# A nanobody against a Ligilactobacillus DUF3168 protein

The surface this nanobody covers is one face of a helix and the loop that follows it, where acidic side chains lie among aromatic and aliphatic ones. It belongs to a DUF3168 domain-containing protein from Ligilactobacillus.

Target: MNAEQELYDLIYQKCLDLTENTFDYLPQENEPIEYPFIYVGNLSAIGSQTKTSIGGTYTLTVDVWGDKTQRIEVSTLGDRLIKQCQGLLASENYKFHAFFSEQEKRMMIDASVPNTVFQRCNLTLVFHRR

Starting nanobody: QVQLQESGGGLVQPGGSLRLSCAASGFGSGPIQESWVRQAPGEGREWVSSIRSSGDRTYYADSVKGRFTIARDNVKNTLYLLMDSLKSDDTAVYYCARAERGDGYPVGLYWGQGTQVTVSS

Backbone model:
Amino acid sequence: MNAEQELYDLIYQKCLDLTENTFDYLPQENEPIEYPFIYVGNLSAIGSQTKTSIGGTYTLTVDVWGDKTQRIEVSTLGDRLIKQCQGLLASENYKFHAFFSEQEKRMMIDASVPNTVFQRCNLTLVFHRR
Amino acid sequence: QVQLQESGGGLVQPGGSLRLSCAASGFGSGPIQESWVRQAPGEGREWVSSIRSSGDRTYYADSVKGRFTIARDNVKNTLYLLMDSLKSDDTAVYYCARAERGDGYPVGLYWGQGTQVTVSS
Repeated sequence: MNAEQELYDLIYQKCLDLTENTFDYLPQENEPIEYPFIYVGNLSAIGSQTKTSIGGTYTLTVDVWGDKTQRIEVSTLGDRLIKQCQGLLASENYKFHAFFSEQEKRMMIDASVPNTVFQRCNLTLVFHRR
Repeated sequence: QVQLQESGGGLVQPGGSLRLSCAASGFGSGPIQESWVRQAPGEGREWVSSIRSSGDRTYYADSVKGRFTIARDNVKNTLYLLMDSLKSDDTAVYYCARAERGDGYPVGLYWGQGTQVTVSS
């Protein structure tokens, strides 16, 4: 598999280590779902590429979702994921490095569903291919 | 309605093997993700292994990697956990879980009743 897919699967594994409620689909409104859950979102390549090499920087979006009562639990899961995504990371065929200073965590409240509030920990995780 | 039934648990000696099965019935579409989760007495749930719906991606907790194998039989609509080299630390109730594309919705989460695995020491 290519580096993008191997990185995605590596982070998916780390999310599963935190909770079995890890998905690459986002539940729709009114779905029967167990909170908290982790959504492993989009991966993008960032940084310049030369005409002959494919980039060394990958950004992955991960969300931790909780019900209105779970602000601390959601935030804690986010912190644990960031902690597991620091330093040297290896997939089957590739190696990556992640710097703590480049990881972004945003705690948010989602009120897009009427009369309902969700806790959201939005993570932007940056990885450098070695 | 939809149902997951685990079977195959039992008493086994350390170093032994077991195969757990999870038969699914009543589901309208194929699973998005299937998992095994275990719970020892007095402890929280521990994720063991998952398989994503394409059948091409399997994931294992470090504690079971190299000893356990997750597999799916699409014809029988049955999830398996092949457990080898069992240790006393593997003693737990094992549950299967299924994330299913719901009617009009992308994900619904369903659990079986659990099957006891006991590894005598």

All structures and effects on binding described here are computed, not measured. Numbering is sequential along each chain, with no antibody scheme.

At the start, the binder's CDR2 lies against the target helix around Asp9, Tyr12 and Leu16, while CDR1 and CDR3 meet the loop. Each mutant is made from, and compared with, the working design, meaning the best one so far.

## Gln33His

In CDR1, Gln33 hydrogen-bonds to target Tyr12 and the backbone of Thr22. Can I order Gln33His without worrying about losing binding?

Prediction: No, binding likely drops sharply. Histidine keeps the backbone bond and rests against target Tyr12 and Phe23, but loses the hydrogen bond to Tyr12. The added packing apparently cannot compensate.

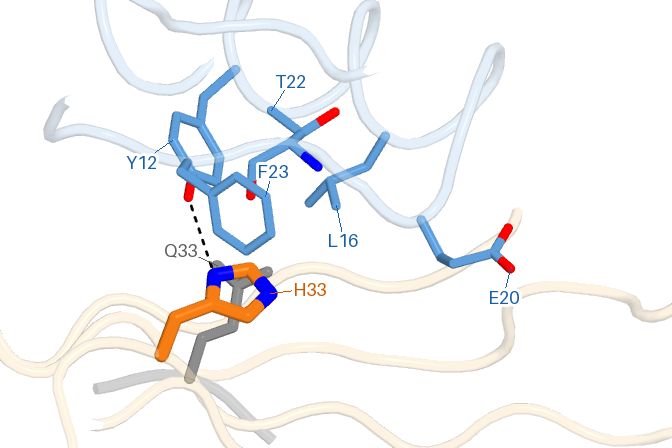
Gln33His near target Tyr12, Thr22 and Phe23, with the old side chain gray, the new one orange and target residues blue. These views use one predicted model apiece and draw its polar contacts as dashes; the text goes by what most predictions agree on, which may be fewer bonds.

## Arg57Trp and Tyr59Val

In CDR2, Arg57 touches target Met1 and forms a salt bridge with Asp9. Binder Tyr59 hydrogen-bonds to that aspartate and lies along target Tyr12, Gln13 and Leu16. What affinity change is expected from Arg57Trp with Tyr59Val?

Prediction: A large decrease. The mutant cannot be placed reliably on the target. Neither new side chain matches the old polar chemistry, but their effects cannot be separated.

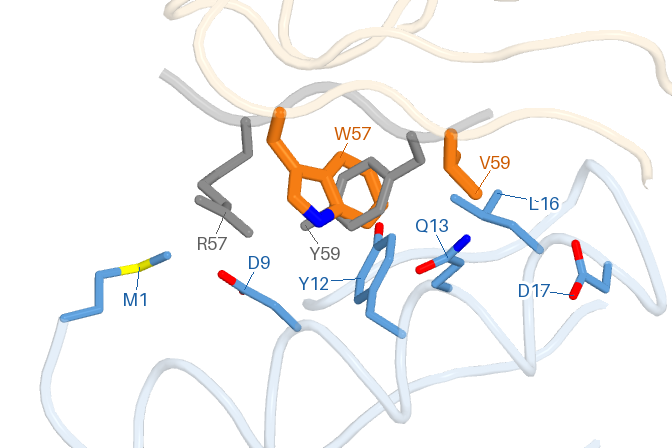
Arg57Trp and Tyr59Val beside target Met1, Asp9, Tyr12 and Leu16.

## Tyr59Asn and Val107Lys

Binder Tyr59 spans the helix, while Val107 in CDR3 touches target Tyr25. Hypothetically, would Tyr59Asn with Val107Lys make binding worse or better?

Prediction: Much worse. No dependable binding arrangement emerges. Asparagine is probably too small to cover the helix as the ring does, though the lysine may also contribute.

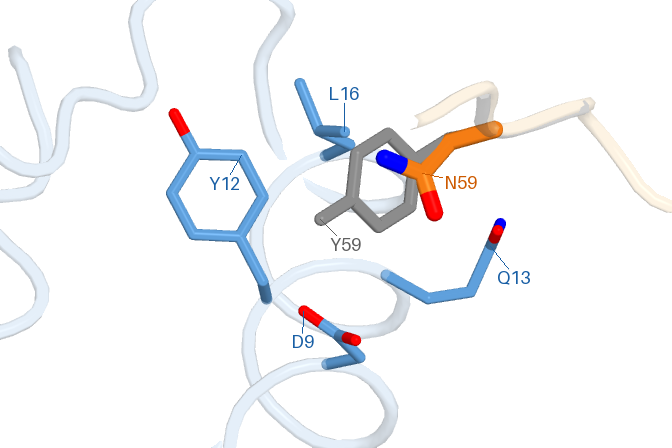
Tyr59Asn overlaid on the working design's pose, with target Asp9, Tyr12, Gln13 and Leu16.

## Arg57Ala and Gly108Lys

Binder Arg57 pairs with target Asp9, and Gly108 in CDR3 grazes target Pro32. Can I order Arg57Ala with Gly108Lys and expect to keep binding?

Prediction: No, binding likely drops. Alanine hardly reaches Asp9, and lysine finds no lasting partner. Binder Val107 gains contact with target Pro27, while framework Trp47 loses target Asp17. Removing a positive charge beside Asp9 may matter, but either replacement could be responsible.

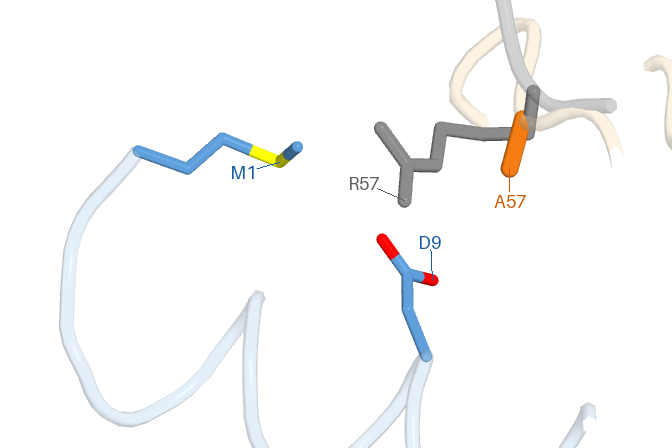
Arg57Ala beside target Met1 and Asp9.

## Ser50Lys

Ser50 in CDR2 sits against target Leu16. What is the expected affinity change for Ser50Lys?

Prediction: A large decrease. The mutant's position on the target becomes uncertain. A long, charged side chain probably fits poorly where a small one meets a hydrophobic leucine.

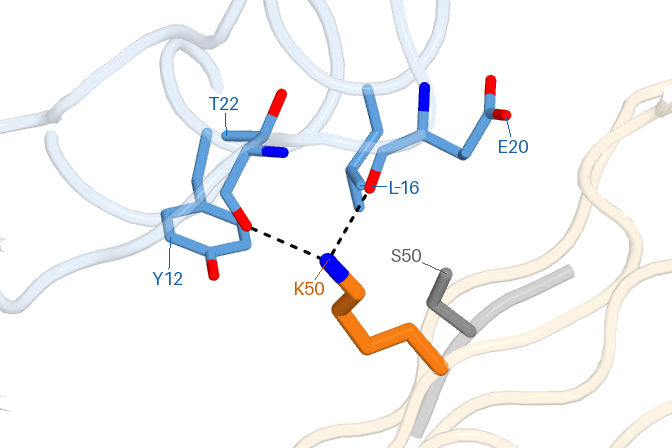
Ser50Lys among target Tyr12, Leu16, Glu20 and Thr22.

## Arg57Lys

Binder Arg57 contacts target Met1 and makes its salt bridge with Asp9. Would Arg57Lys, hypothetically, make this binder worse or better?

Prediction: Neither, and the working design stays as it is. Lysine still touches Asp9, but without the salt bridge or the Met1 contact. Those interactions seem dispensable, at least while a positive charge remains.

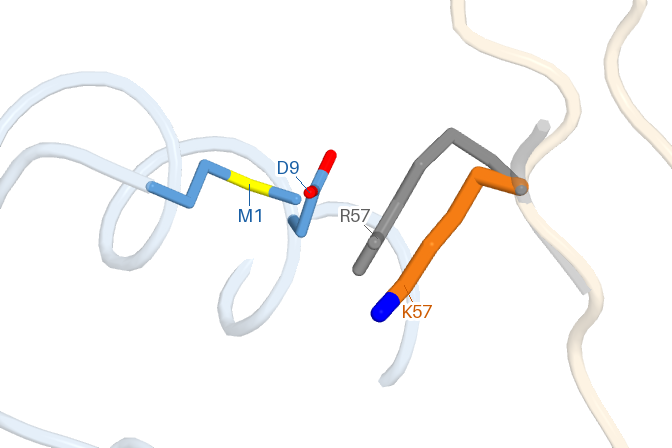
Arg57Lys beside target Met1 and Asp9.

## Arg57Lys and Tyr59Ile

Both CDR2 residues engage target Asp9, and the tyrosine also covers the adjoining helix. Can I order Arg57Lys with Tyr59Ile without risking binding?

Prediction: No, binding likely falls steeply. No trustworthy pose is found. Since Arg57Lys alone is tolerated, suspicion falls on isoleucine, which is hydrophobic but has neither a ring nor a hydroxyl.

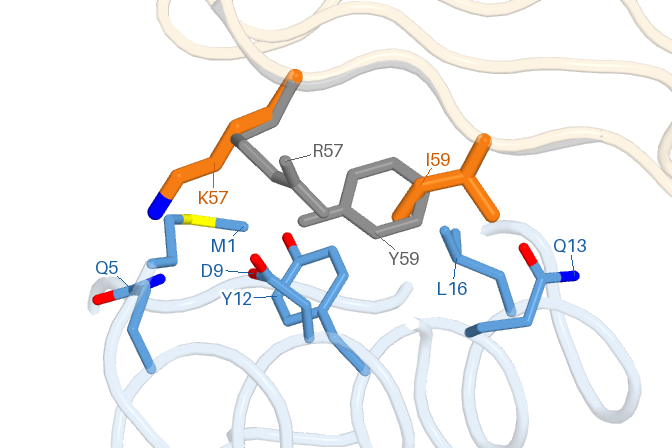
Arg57Lys and Tyr59Ile overlaid on the working design's pose, near target Met1, Asp9, Tyr12 and Leu16.

## Arg57Asn and Val107Arg

Binder Arg57 meets target Met1 and Asp9, while binder Val107 leans on target Tyr25. What affinity change is expected from Arg57Asn with Val107Arg?

Prediction: A decrease. Asparagine hydrogen-bonds to Asp9, and the new arginine forms a salt bridge with target Glu31. These gains apparently do not repay the lost charge at position 57, the lost packing, or both.

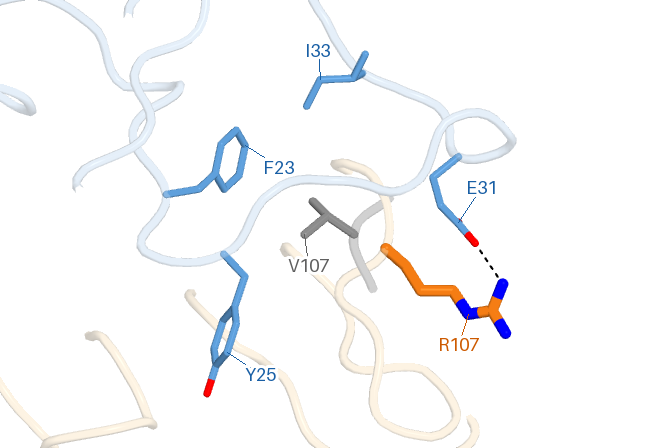
Val107Arg near target Phe23, Tyr25, Glu31 and Ile33.

## Tyr59Ser

Binder Tyr59 reaches target Asp9, Tyr12, Gln13 and Leu16. Hypothetically, is binding worse or better with Tyr59Ser alone?

Prediction: Much worse. The complex cannot be modelled with confidence. Serine retains a hydroxyl, so the result suggests that the ring's reach and packing surface matter.

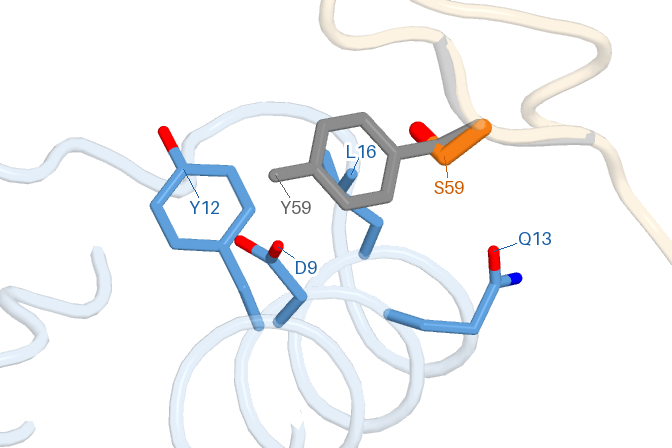
Tyr59Ser overlaid on the working design's pose, with target Asp9, Tyr12, Gln13 and Leu16.

## Arg57Gln and Tyr59His

Binder Arg57 and Tyr59 share target Asp9 as a polar partner. Can I order Arg57Gln with Tyr59His and expect binding to hold?

Prediction: No, a large loss is likely. There is no reliable structure to interpret. Histidine's shorter ring may fail to stand in for tyrosine, and glutamine also removes a charge.

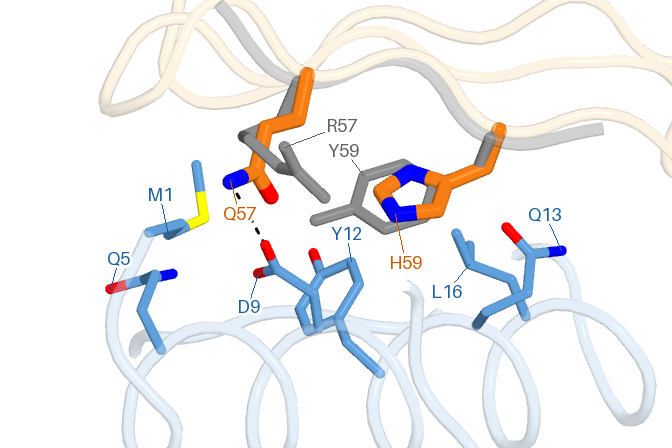
Arg57Gln and Tyr59His near target Met1, Asp9, Tyr12 and Gln13.

## Tyr105Phe and Pro106Ala

In CDR3, Pro106 rests against target Glu31, which binder Tyr105 only brushes. What is the expected affinity change for Tyr105Phe with Pro106Ala?

Prediction: An increase, and both replacements enter the working design. Phenylalanine grazes target Glu29, alanine lightly meets target Leu26, Pro27 and Gln28, and binder Arg101 gains packing against target Tyr25. These modest contacts explain little. Removing proline may let CDR3 settle differently, but neither replacement is tested alone.

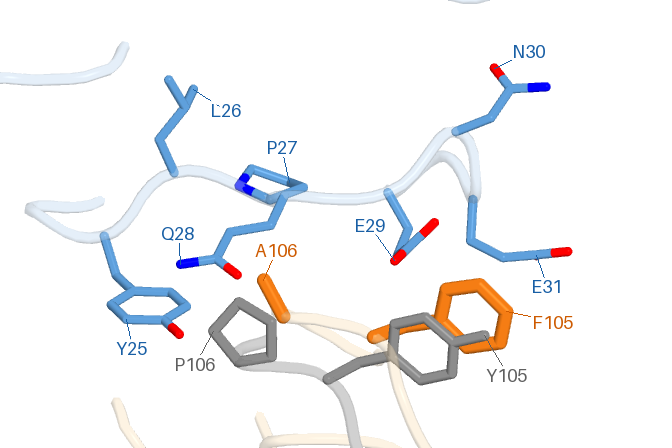
Tyr105Phe and Pro106Ala along target residues Tyr25 to Glu31.

## Ala106Met

The binder's new Ala106 only skims target Leu26, Pro27 and Gln28. Hypothetically, would Ala106Met make binding worse or better?

Prediction: Much better, and it joins the working design. Methionine nestles against target Phe23, Pro27 and Ile33, while its backbone hydrogen-bonds to those of Leu26 and Gln28. Binder Arg57 gains packing against target Asp9, and binder Arg101 loses its packing against target Tyr25. The flexible, nonpolar side chain probably fills a hydrophobic patch and helps align the two backbones.

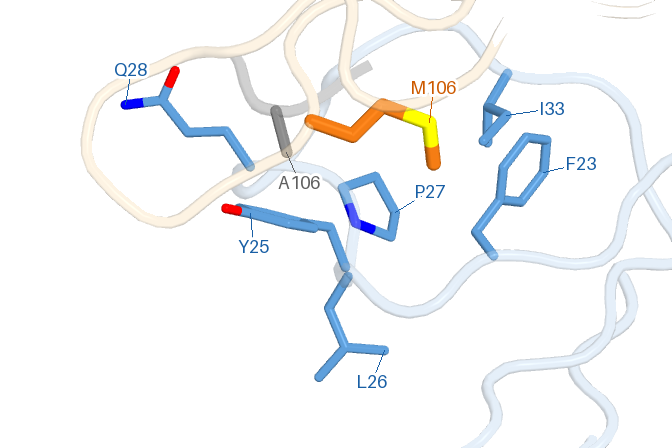
Ala106Met among target Phe23, Leu26, Pro27, Gln28 and Ile33.

## Gly104Tyr

Gly104 in CDR3 makes only glancing contact with target Tyr25. Can I order Gly104Tyr without worrying about losing binding?

Prediction: No, binding likely drops a great deal. The tyrosine finds no stable target contact, and binder Ser54 loses a hydrogen bond to target Asp24. Glycine may permit a loop shape that tyrosine disfavors, though the contacts do not establish this.

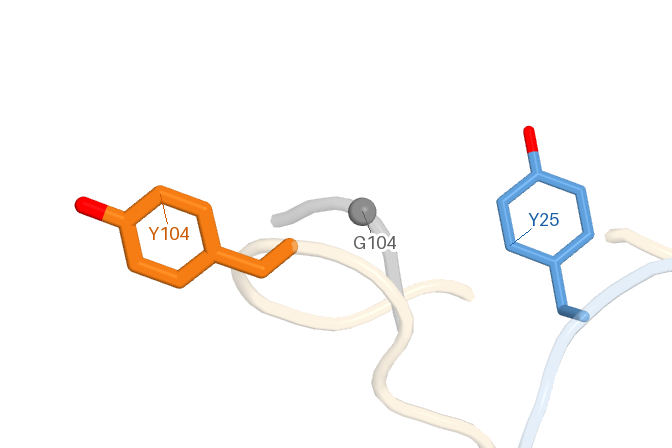
Gly104Tyr beside target Tyr25.

## Ser50Trp and Arg52Leu

Binder Ser50 touches target Leu16. Its CDR2 neighbor Arg52 lies against target Tyr8 and Tyr12 and forms salt bridges with Asp9 and Asp24. What affinity change is expected from Ser50Trp with Arg52Leu?

Prediction: A large decrease. The mutant has no convincing placement. Tryptophan may crowd the helix, and leucine cannot pair with the aspartates, so either could explain the loss.

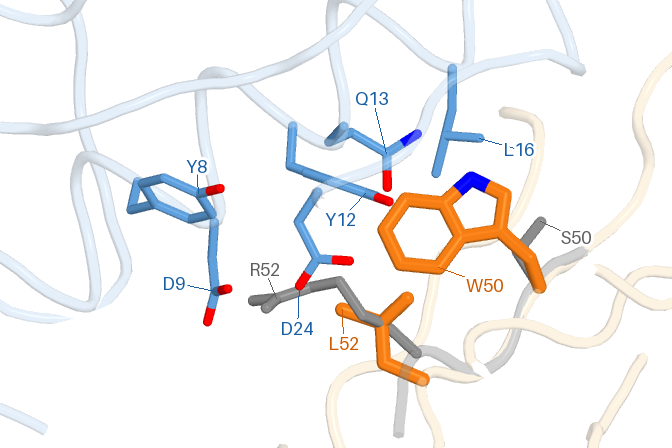
Ser50Trp and Arg52Leu overlaid on the working design's pose, near target Tyr8, Asp9, Tyr12, Leu16 and Asp24.

## Tyr59His and Leu109Met

Binder Tyr59 covers the helix and bonds to target Asp9, while Leu109 in CDR3 touches target Phe23. Would Tyr59His with Leu109Met, hypothetically, be worse or better?

Prediction: Much worse. Methionine keeps the Phe23 contact. Histidine touches target Tyr12 and Leu16 and hydrogen-bonds to Gln13, but loses Asp9. Binder Arg52 loses packing against target Tyr8 and Asp24, and binder Met106 loses its backbone bond to target Leu26. Histidine seems the likelier cause, given the other mutants at position 59.

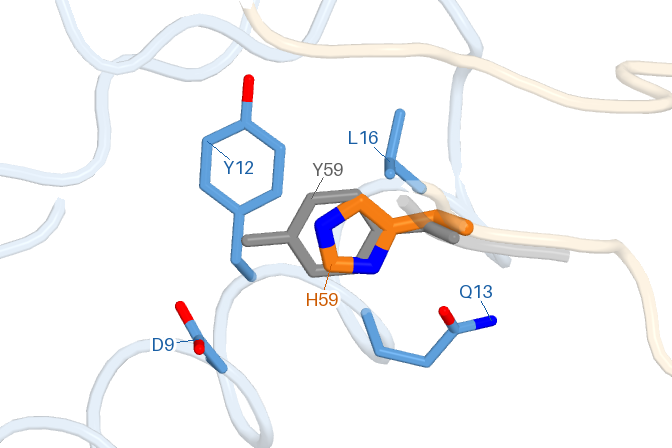
Tyr59His beside target Asp9, Tyr12, Gln13 and Leu16.

## Tyr59Met and Met106Arg

Binder Tyr59 lies on the helix, and Met106 meets target Phe23, Pro27 and Ile33. Can I order Tyr59Met with Met106Arg and expect to retain binding?

Prediction: No, binding likely falls sharply. Met59 preserves the helix packing without the hydrogen bond to target Asp9. Arg106 touches target Glu31, giving up the hydrophobic patch and backbone bonds. Binder Arg52 and Arg57 also lose some packing, although framework Trp47 and Trp111 gain contacts with target Gln13 and Glu20, respectively. Both replacements plausibly contribute.

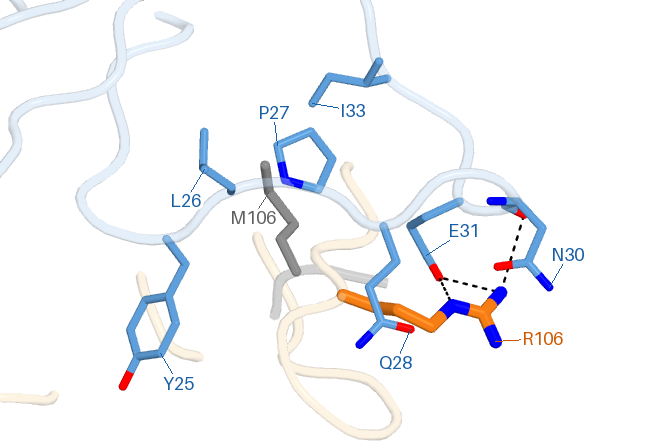
Met106Arg near target Leu26, Pro27, Gln28, Glu31 and Ile33.

## The design with Tyr105Phe and Pro106Met

The best design overall carries Tyr105Phe and Pro106Met, the latter reached through alanine. It is predicted to bind far better than the starting nanobody, with a confidently modelled interface in which binder Phe105 lies against target Pro27 and Gln28.

Final nanobody: QVQLQESGGGLVQPGGSLRLSCAASGFGSGPIQESWVRQAPGEGREWVSSIRSSGDRTYYADSVKGRFTIARDNVKNTLYLLMDSLKSDDTAVYYCARAERGDGFMVGLYWGQGTQVTVSS

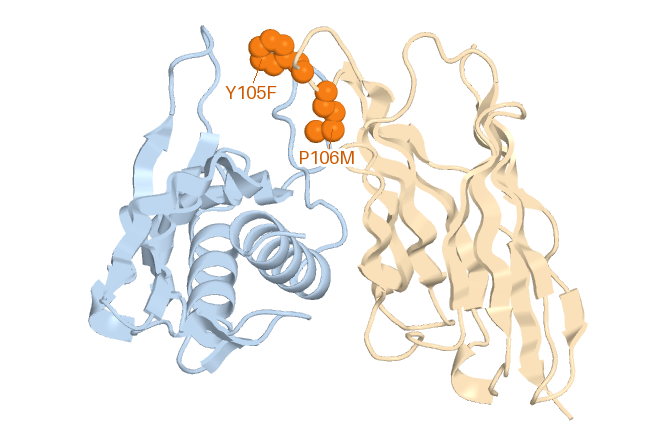
The whole final complex, with the target pale blue, the binder pale orange and the side chains from Tyr105Phe and Pro106Met as orange spheres.

## What does this target want from a binder?

Along the helix, the predictions favor tyrosine at binder position 59, combining broad packing with a hydrogen bond to target Asp9. Every mutant that replaces it fares far worse, although only serine is tested alone. They also favor glutamine at 33 for its hydrogen bonds and a small residue at 50. Binder Arg52 appears well suited to bridge target Asp9 and Asp24, while position 57 accepts arginine or lysine.

On the loop, the predictions favor methionine at binder position 106, with its side chain against target Phe23, Pro27 and Ile33 and its backbone paired with the target's. They argue against bulk at binder positions 50 and 104. Despite the acidic surface, they give no support to adding positive charge: every mutant with a new lysine or arginine at 50, 106, 107 or 108 is predicted to bind worse, though the CDR3 cases all include a second replacement.